Scientist: The target is an antibiotic biosynthesis monooxygenase from Croceimicrobium: MITHWKGDPPTAPYYAVIFISQKSEQLDGYAEADAEMMSEAQKQEGYLGYSSSGEPKQGIFISYWKDQESIQKWRAHSGHIQAKQNGKQSWYNYYHSIIAKVERSVIHGEWLEGIQ

The starting design is a 71-residue minibinder: NPLTDDEFIEQARRAIEERKQGKLTSNQFFDTVADIFDRWRKGGPSDDPEKRAAIEAVAAEISDTLRAYAQ

The predicted pose of the binder on its target:
Amino acid sequence: MITHWKGDPPTAPYYAVIFISQKSEQLDGYAEADAEMMSEAQKQEGYLGYSSSGEPKQGIFISYWKDQESIQKWRAHSGHIQAKQNGKQSWYNYYHSIIAKVERSVIHGEWLEGIQ
Amino acid sequence: NPLTDDEFIEQARRAIEERKQGKLTSNQFFDTVADIFDRWRKGGPSDDPEKRAAIEAVAAEISDTLRAYAQ
Repeated sequence: MITHWKGDPPTAPYYAVIFISQKSEQLDGYAEADAEMMSEAQKQEGYLGYSSSGEPKQGIFISYWKDQESIQKWRAHSGHIQAKQNGKQSWYNYYHSIIAKVERSVIHGEWLEGIQ
Repeated sequence: NPLTDDEFIEQARRAIEERKQGKLTSNQFFDTVADIFDRWRKGGPSDDPEKRAAIEAVAAEISDTLRAYAQ
């Protein structure tokens, strides 16, 4: 599990894109697309960071964004990355994609890298 | 500055090792990965099945490293 902020942790309000999934056995191109999408999100205007937790087969991935415009631009960009792999519909047996507005946020301490 | 499949794999593995050794911050690792993906796409990924398998394997390791914990 990890939480990573690109810069200082944001003050609410901001947005969370939550992706809850269970992978299928058809994962051709998944790792390539996933690695590219994660690294490309770092470059997007309005990207704030992410949190991730789960086992290899299932989990939760959360990306944080300053506004809905940034999310819409990211969806278009990541859609092109996924389409190159011909695989999105085959990668998952289940997914639940949520866009939520964060009205309140409290952070205590700093996330320590490398503890595991 | 396009990369071949082999150059992508080599540079990705080097970046992963440097991240695990604490030589790169998370942001630096993200930037490095984004750069080698951009350059690899310009070089034109091959259809060689052995290279594609190796690419998929190193991409999975990139994803694990971006999540900050080796599985």

Where does it sit?

Colleague: Its second and third helices lie against the target helix spanning Y30 to K43, which mixes acidic side chains with small or nonpolar ones. It also reaches target strand residues, including H4, Y50 and S52. None of these binders has been made or tested, so all structures and binding effects are predictions. Each trial mutates the template, meaning the best design so far.

Scientist: In the binder's second helix, A34 rests against target S39 and K43, and W40 against target E32. Does A34W+W40H cost us anything in binding?

Colleague: No, predicted binding holds, and the template stays as it is. Binder W34 keeps alanine's contacts and adds a hydrogen bond to target E40, while H40 has no lasting partner. Target K43 switches its salt bridge from binder D38 to D31. The mutations may each be neutral, or they may cancel out.

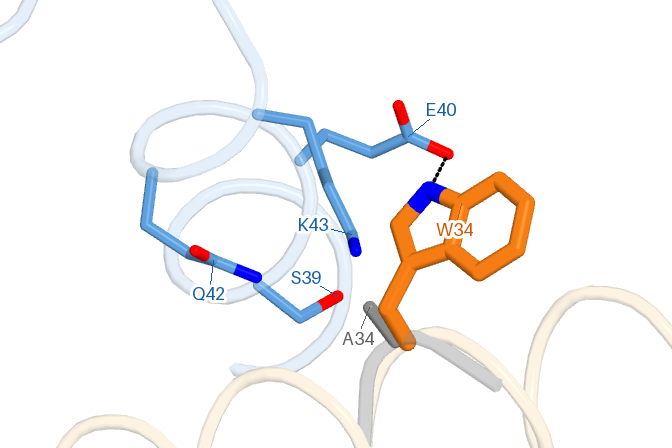
A34W is shown beside target S39, E40, Q42 and K43, with the old side chain gray, the new one orange and target residues blue. In every panel, a dashed line is a polar contact in that particular model; only those that persist from model to model count as bonds in the text.

Scientist: Binder R67, in the third helix, forms a salt bridge with target D34, hydrogen bonds to S52 and touches M38 and F61. In which direction does R67M push binding?

Colleague: Downward, in the prediction, and the binder can no longer be placed reliably. Methionine keeps a long nonpolar chain, so the likely loss is arginine's charged, hydrogen-bonding tip.

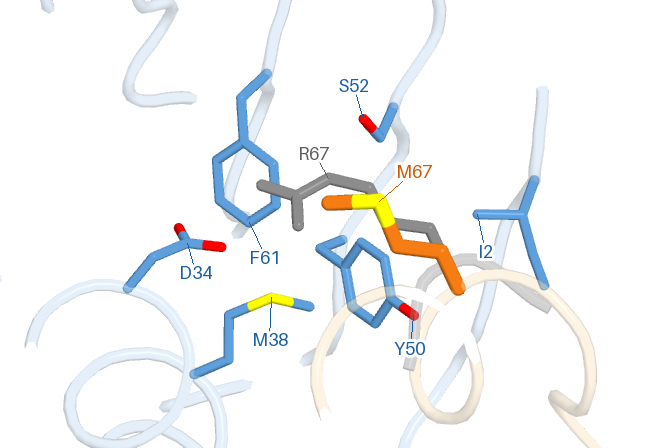
R67M is shown with target D34, M38, S52 and F61.

Scientist: Binder S26, in the second helix, lies against target H4 and hydrogen bonds to it. Would S26G disrupt binding?

Colleague: No, modelled binding looks undisturbed. Glycine only grazes target H4, but binder A70 now meets target I2 and H4, and binder Q71 makes a backbone hydrogen bond to target E113. Those contacts may compensate. The template keeps serine.

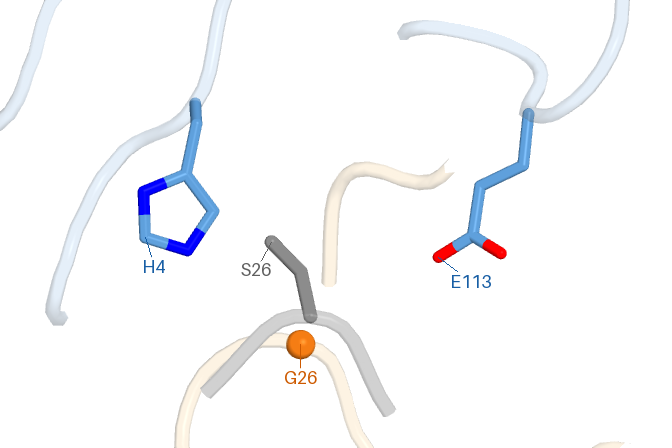
S26G is shown with target H4 and E113.

Scientist: Binder Y69, in the terminal loop, touches target Q116. Should I expect Y69E to leave binding intact, or change it?

Colleague: Expect it to stay intact. Glutamate gives up that contact and just brushes target I2, which suggests that the tyrosine contributes little. The mutation is not carried forward.

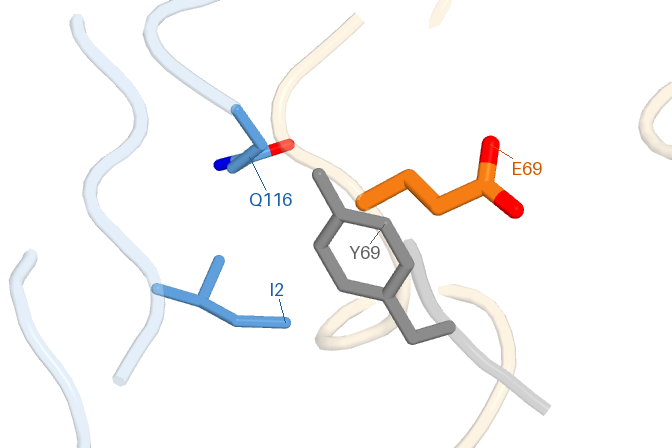
Y69E is shown with target I2 and Q116, with the old binder overlaid on the new pose.

Scientist: Binder E56, in the third helix, hydrogen bonds to the backbone of target G29. Does E56R cost us any binding?

Colleague: Yes, predicted binding falls, and no dependable pose emerges. Target G29 lies at the start of a helix, where exposed backbone NH groups welcome a carboxylate. Arginine is positive and donates hydrogen bonds, so it probably cannot fill that role.

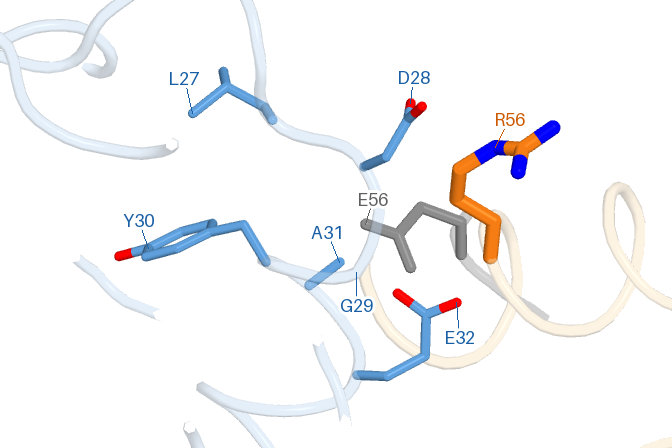
E56R is shown with target residues L27 through E32.

Scientist: Binder A59, one turn along, sits against target A31 and E32. Which way does A59V push binding?

Colleague: Steeply downward, by the prediction, leaving the binder's position uncertain. The helices probably approach so closely here that valine's two extra methyl groups hold them apart.

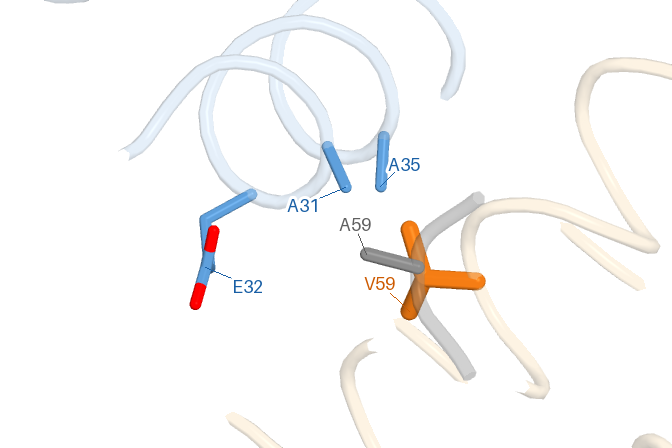
A59V is shown with target A31, E32 and A35.

Scientist: Binder F30, in the second helix, nestles against target M38, Q42 and Y50. Binder S63, in the third, hydrogen bonds to target D34 and the backbone of A35. Would F30L+S63H disrupt binding?

Colleague: Yes, severe disruption is predicted, with no trustworthy pose. Leucine may underfill the space of the aromatic ring, and histidine may crowd a spot suited to serine, but this trial cannot separate the two.

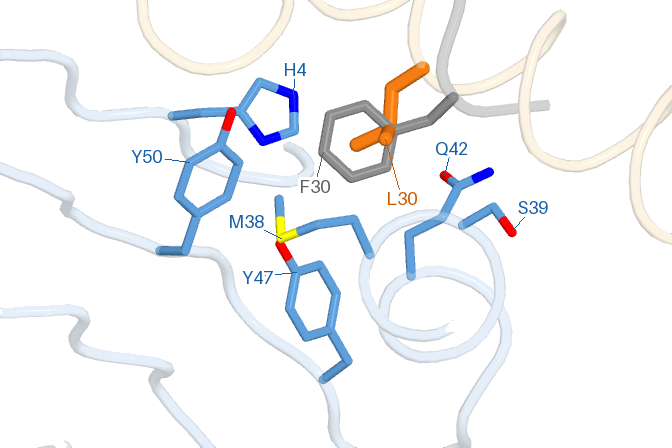
F30L is shown with target M38, Q42, Y47 and Y50.

Scientist: Binder F37, in the second helix, covers target A35 and E36. Should I expect F37D to preserve binding, or change it?

Colleague: Expect a large change for the worse. The complex has no convincing arrangement. Aspartate removes a broad nonpolar surface and brings negative charge near target E32 and E36, and either could hurt.

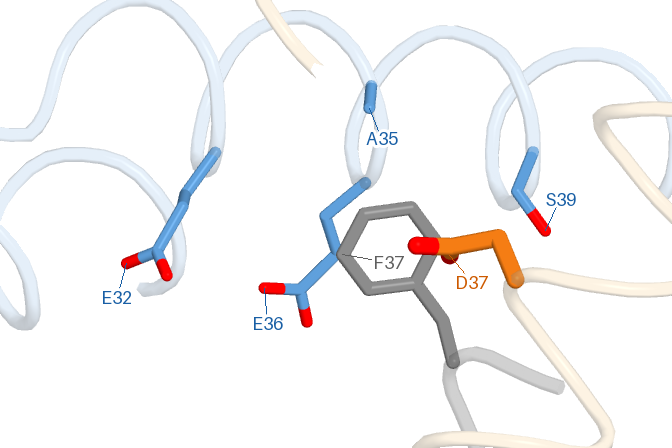
F37D is shown with target E32, A35, E36 and S39.

Scientist: Does F37N, which replaces that same ring over target A35 and E36 with a neutral amide, cost us anything?

Colleague: Yes, a great deal of predicted binding, and again the pose is unresolved. Since a neutral replacement also fares badly, repulsion alone cannot explain both results. Losing the ring's packing is the likelier common cause.

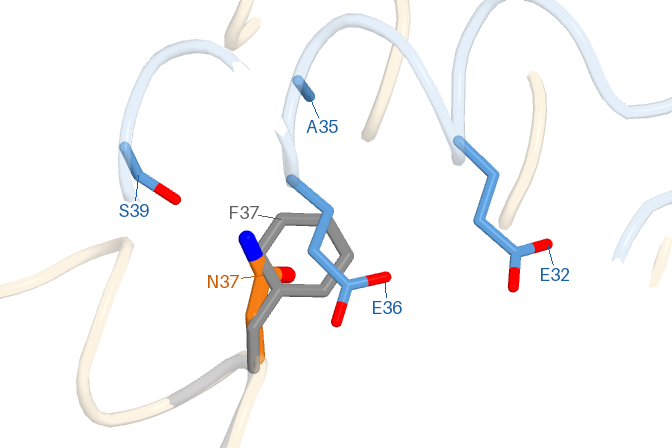
F37N is shown with target E32, A35, E36 and S39, with the variant overlaid on the earlier design's pose.

Scientist: Back at binder E56 and its hydrogen bond to the target G29 backbone, in which direction does E56W push binding?

Colleague: Far downward in the prediction, with no reliable placement. Like arginine, tryptophan lacks the carboxylate that seems to cap the target helix, and its rigid bulk may add crowding.

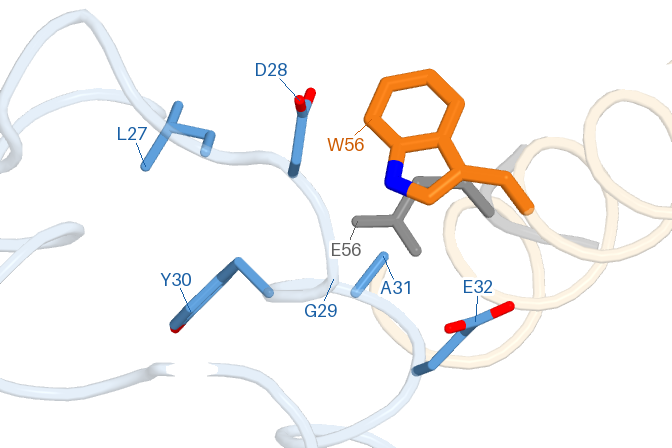
E56W is shown with target residues L27 through E32.

Scientist: Binder R41, in the loop after the second helix, forms a salt bridge with target E36 but lies near the target's positive K84. Would R41W disrupt binding?

Colleague: No, computed binding is about the same, so the template keeps arginine. Tryptophan hydrogen bonds to target E36 and leans on K84 and Q85. Elsewhere, binder N27 loses its hydrogen bond to target H4, and binder D38 its salt bridge to target K43. Gains and losses may balance.

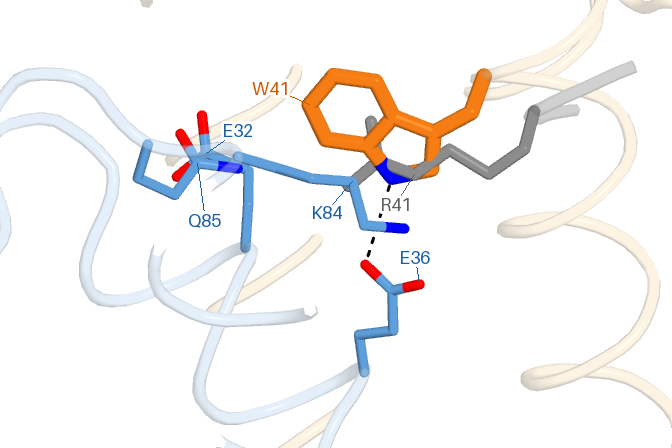
R41W is shown with target E32, E36, K84 and Q85.

Scientist: Binder A34 still rests on target S39 and K43. Should I expect A34H to leave binding intact, or change it?

Colleague: Expect a change for the better, and this becomes the template. Histidine keeps both contacts and hydrogen bonds to target E40. Binder D31 takes over the salt bridge to target K43 from binder D38, which no longer sits near the like charge of target E40. These changes plausibly help, although A34W+W40H makes similar contacts without a gain, so they are not a full explanation.

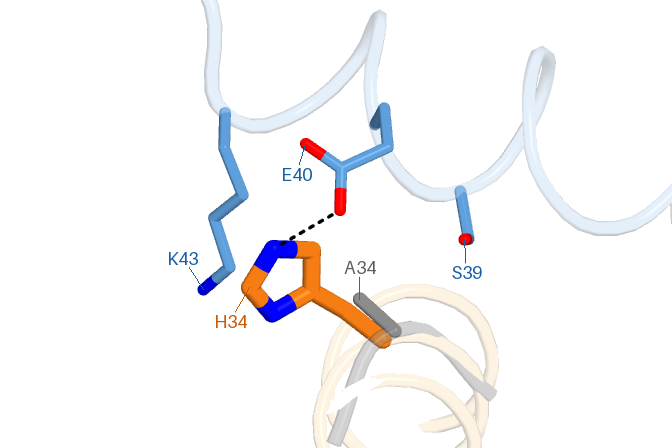
A34H is shown with target S39, E40 and K43.

Scientist: Binder D31, in the second helix, now pairs with target K43. Does D31Y cost us any binding?

Colleague: Yes, the predicted loss is large, and the binder finds no clear pose. Tyrosine cannot form the salt bridge, and its ring may be hard to accommodate there.

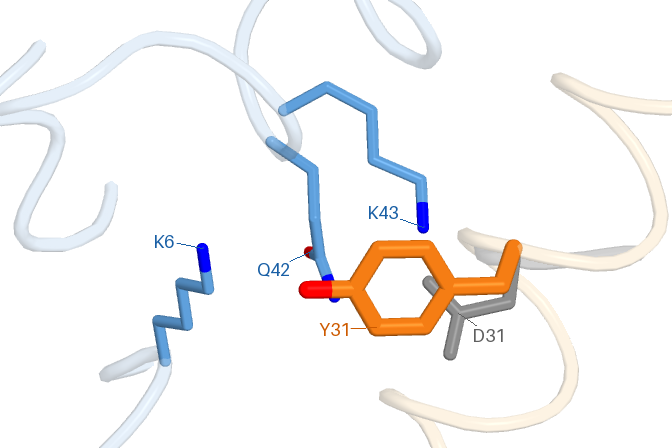
D31Y is shown with target K6, Q42 and K43, with the variant overlaid on the earlier design's pose.

Scientist: Binder W40, at the end of the second helix, leans on target E32. Which way does W40N push binding?

Colleague: Upward, in the prediction, so the template now carries A34H+W40N. Asparagine makes no persistent target contact itself, but binder F37 and I55 pick up contact with target E32, and binder F30 with target S39. Removing the bulky ring may let those side chains settle closer.

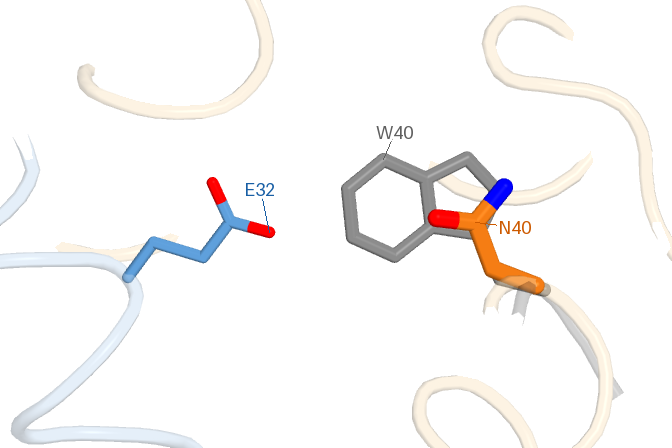
W40N is shown with target E32.

Scientist: Binder N27, early in the second helix, hydrogen bonds to target H4, Q42 and the backbone of K6, while binder N40 has no regular partner. Would N27W+N40W disrupt binding?

Colleague: Yes, modelled binding is badly disrupted. Binder W27 spreads over target H4, W5, K6 and Q42, but W40 hardly reaches target E32. Binder F30 loses contact with target S39, and binder F37 with target E32. That reverses packing gained with W40N, so I suspect the restored tryptophan, though the pair leaves the blame unsettled.

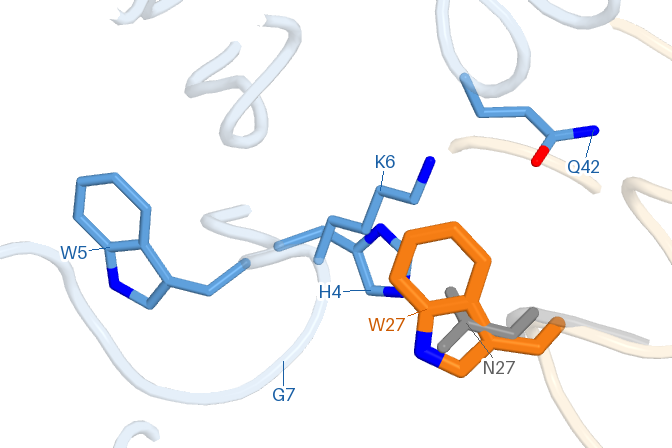
N27W is shown with target H4, W5, K6 and Q42.

Scientist: In this template, binder R41 forms salt bridges with target E36 and E40, and binder E56 hydrogen bonds to the target backbone from G29 through E32. Should I expect R41W+E56D to preserve binding, or change it?

Colleague: Expect it to become much worse, with no credible pose. R41W alone is tolerated in the starting design, which points toward E56D without proving it. Aspartate keeps the charge but is one carbon shorter, and may not reach the backbone.

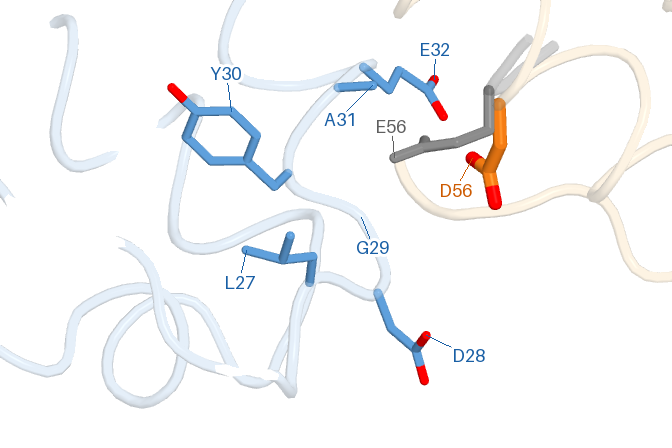
E56D is shown with target residues L27 through E32.

Scientist: Binder S63 hydrogen bonds to target D34. Does S63A cost us anything?

Colleague: Yes, computed binding weakens. Alanine only skims target D34 and A35, and binder E56 loses its hydrogen bond to the target Y30 backbone. Small size is apparently not enough, and the hydroxyl probably helps align the helices.

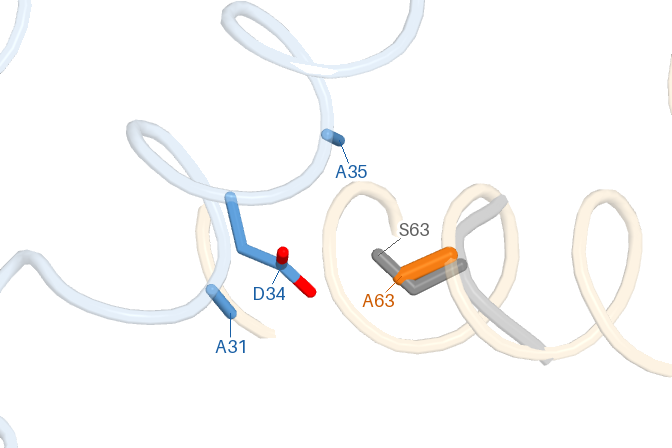
S63A is shown with target A31, D34 and A35.

Scientist: Binder N27 still bonds to target H4, K6 and Q42. Binder L66, in the third helix, touches target M38 and makes a backbone hydrogen bond to Y50. In which direction does N27W+L66M push binding?

Colleague: Upward, by the prediction, and both mutations join the template. Binder W27 lies against target H4, W5, K6, Q42, Y47 and Y50, hydrogen bonding to H4 and the W5 backbone. Binder M66 keeps leucine's contacts and also reaches target S39. Hydrogen bonds appear from binder D31 to target Q42 and from the binder K42 backbone to target K84, although binder R41 loses its salt bridge to target E36. Broader packing probably helps, but neither mutation can take the credit alone.

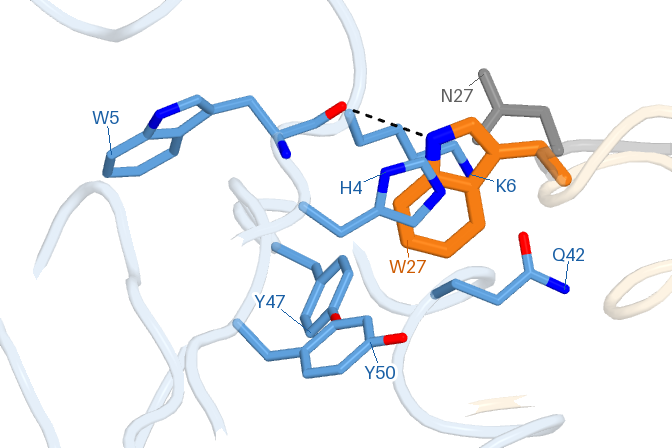
N27W is shown with target H4, W5, K6, Q42, Y47 and Y50.

Scientist: Binder D38 and N40, late in the second helix, now have no consistent target contacts. Would D38E+N40W disrupt binding?

Colleague: Yes, predicted binding drops sharply. Binder E38 comes near the like charge of target E36, and W40 scarcely meets target E32. Binder I55 loses contact with target E32, and binder W27 its hydrogen bond to target H4. Repulsion may contribute, but both pairs that restore W40 fare badly, which strengthens the suspicion against it.

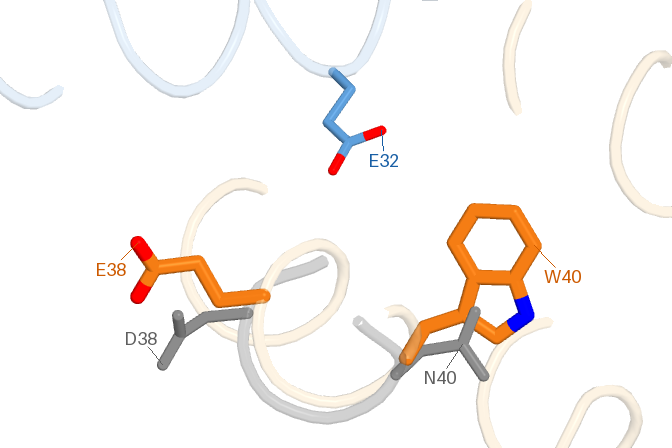
D38E+N40W is shown with target E32, with the old binder overlaid on the new pose.

Scientist: Which design comes out best overall?

Colleague: The one carrying N27W+A34H+W40N+L66M. It is predicted to bind far better than the starting design, with a confidently modelled interface. Its sequence is: NPLTDDEFIEQARRAIEERKQGKLTSWQFFDTVHDIFDRNRKGGPSDDPEKRAAIEAVAAEISDTMRAYAQ

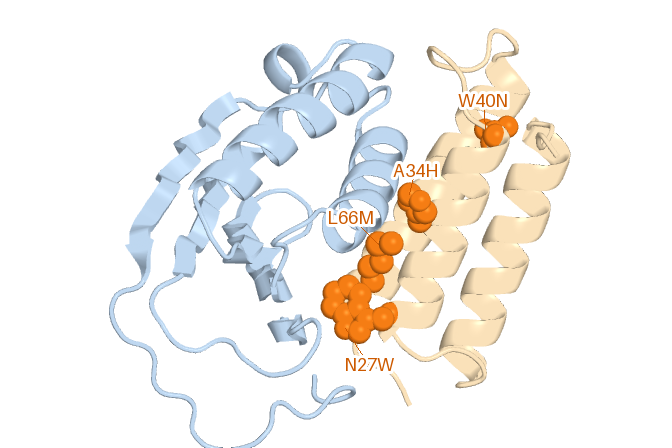
The final complex is shown with the target pale blue, the binder pale orange and the side chains of N27W+A34H+W40N+L66M as orange spheres.

Scientist: So what does this target want from a binder?

Colleague: The predictions favor two helices fitted closely to the target helix, with nonpolar packing flanked by well-placed polar groups. On the binder's third helix, that means glutamate at 56 for the exposed target backbone, a small alanine at 59, and serine at 63 and arginine at 67 for target D34. On the second, they favor phenylalanine at 37 over target A35 and E36, aspartate at 31 for target K43, and histidine at 34 for target E40. Binder F30 probably matters too, though it changes only in a pair. Tryptophan at 27 and methionine at 66 are favored together, covering the target's strand residues and M38.

They disfavor extra bulk at binder position 59, small polar residues at 37, loss of the polar groups at 31, 56, 63 or 67, and probably a shorter acid at 56. At 40, an asparagine with no lasting contact is preferred to a tryptophan that touches the target. Binder positions 26, 41 and 69 look more forgiving, at least for the replacements tried.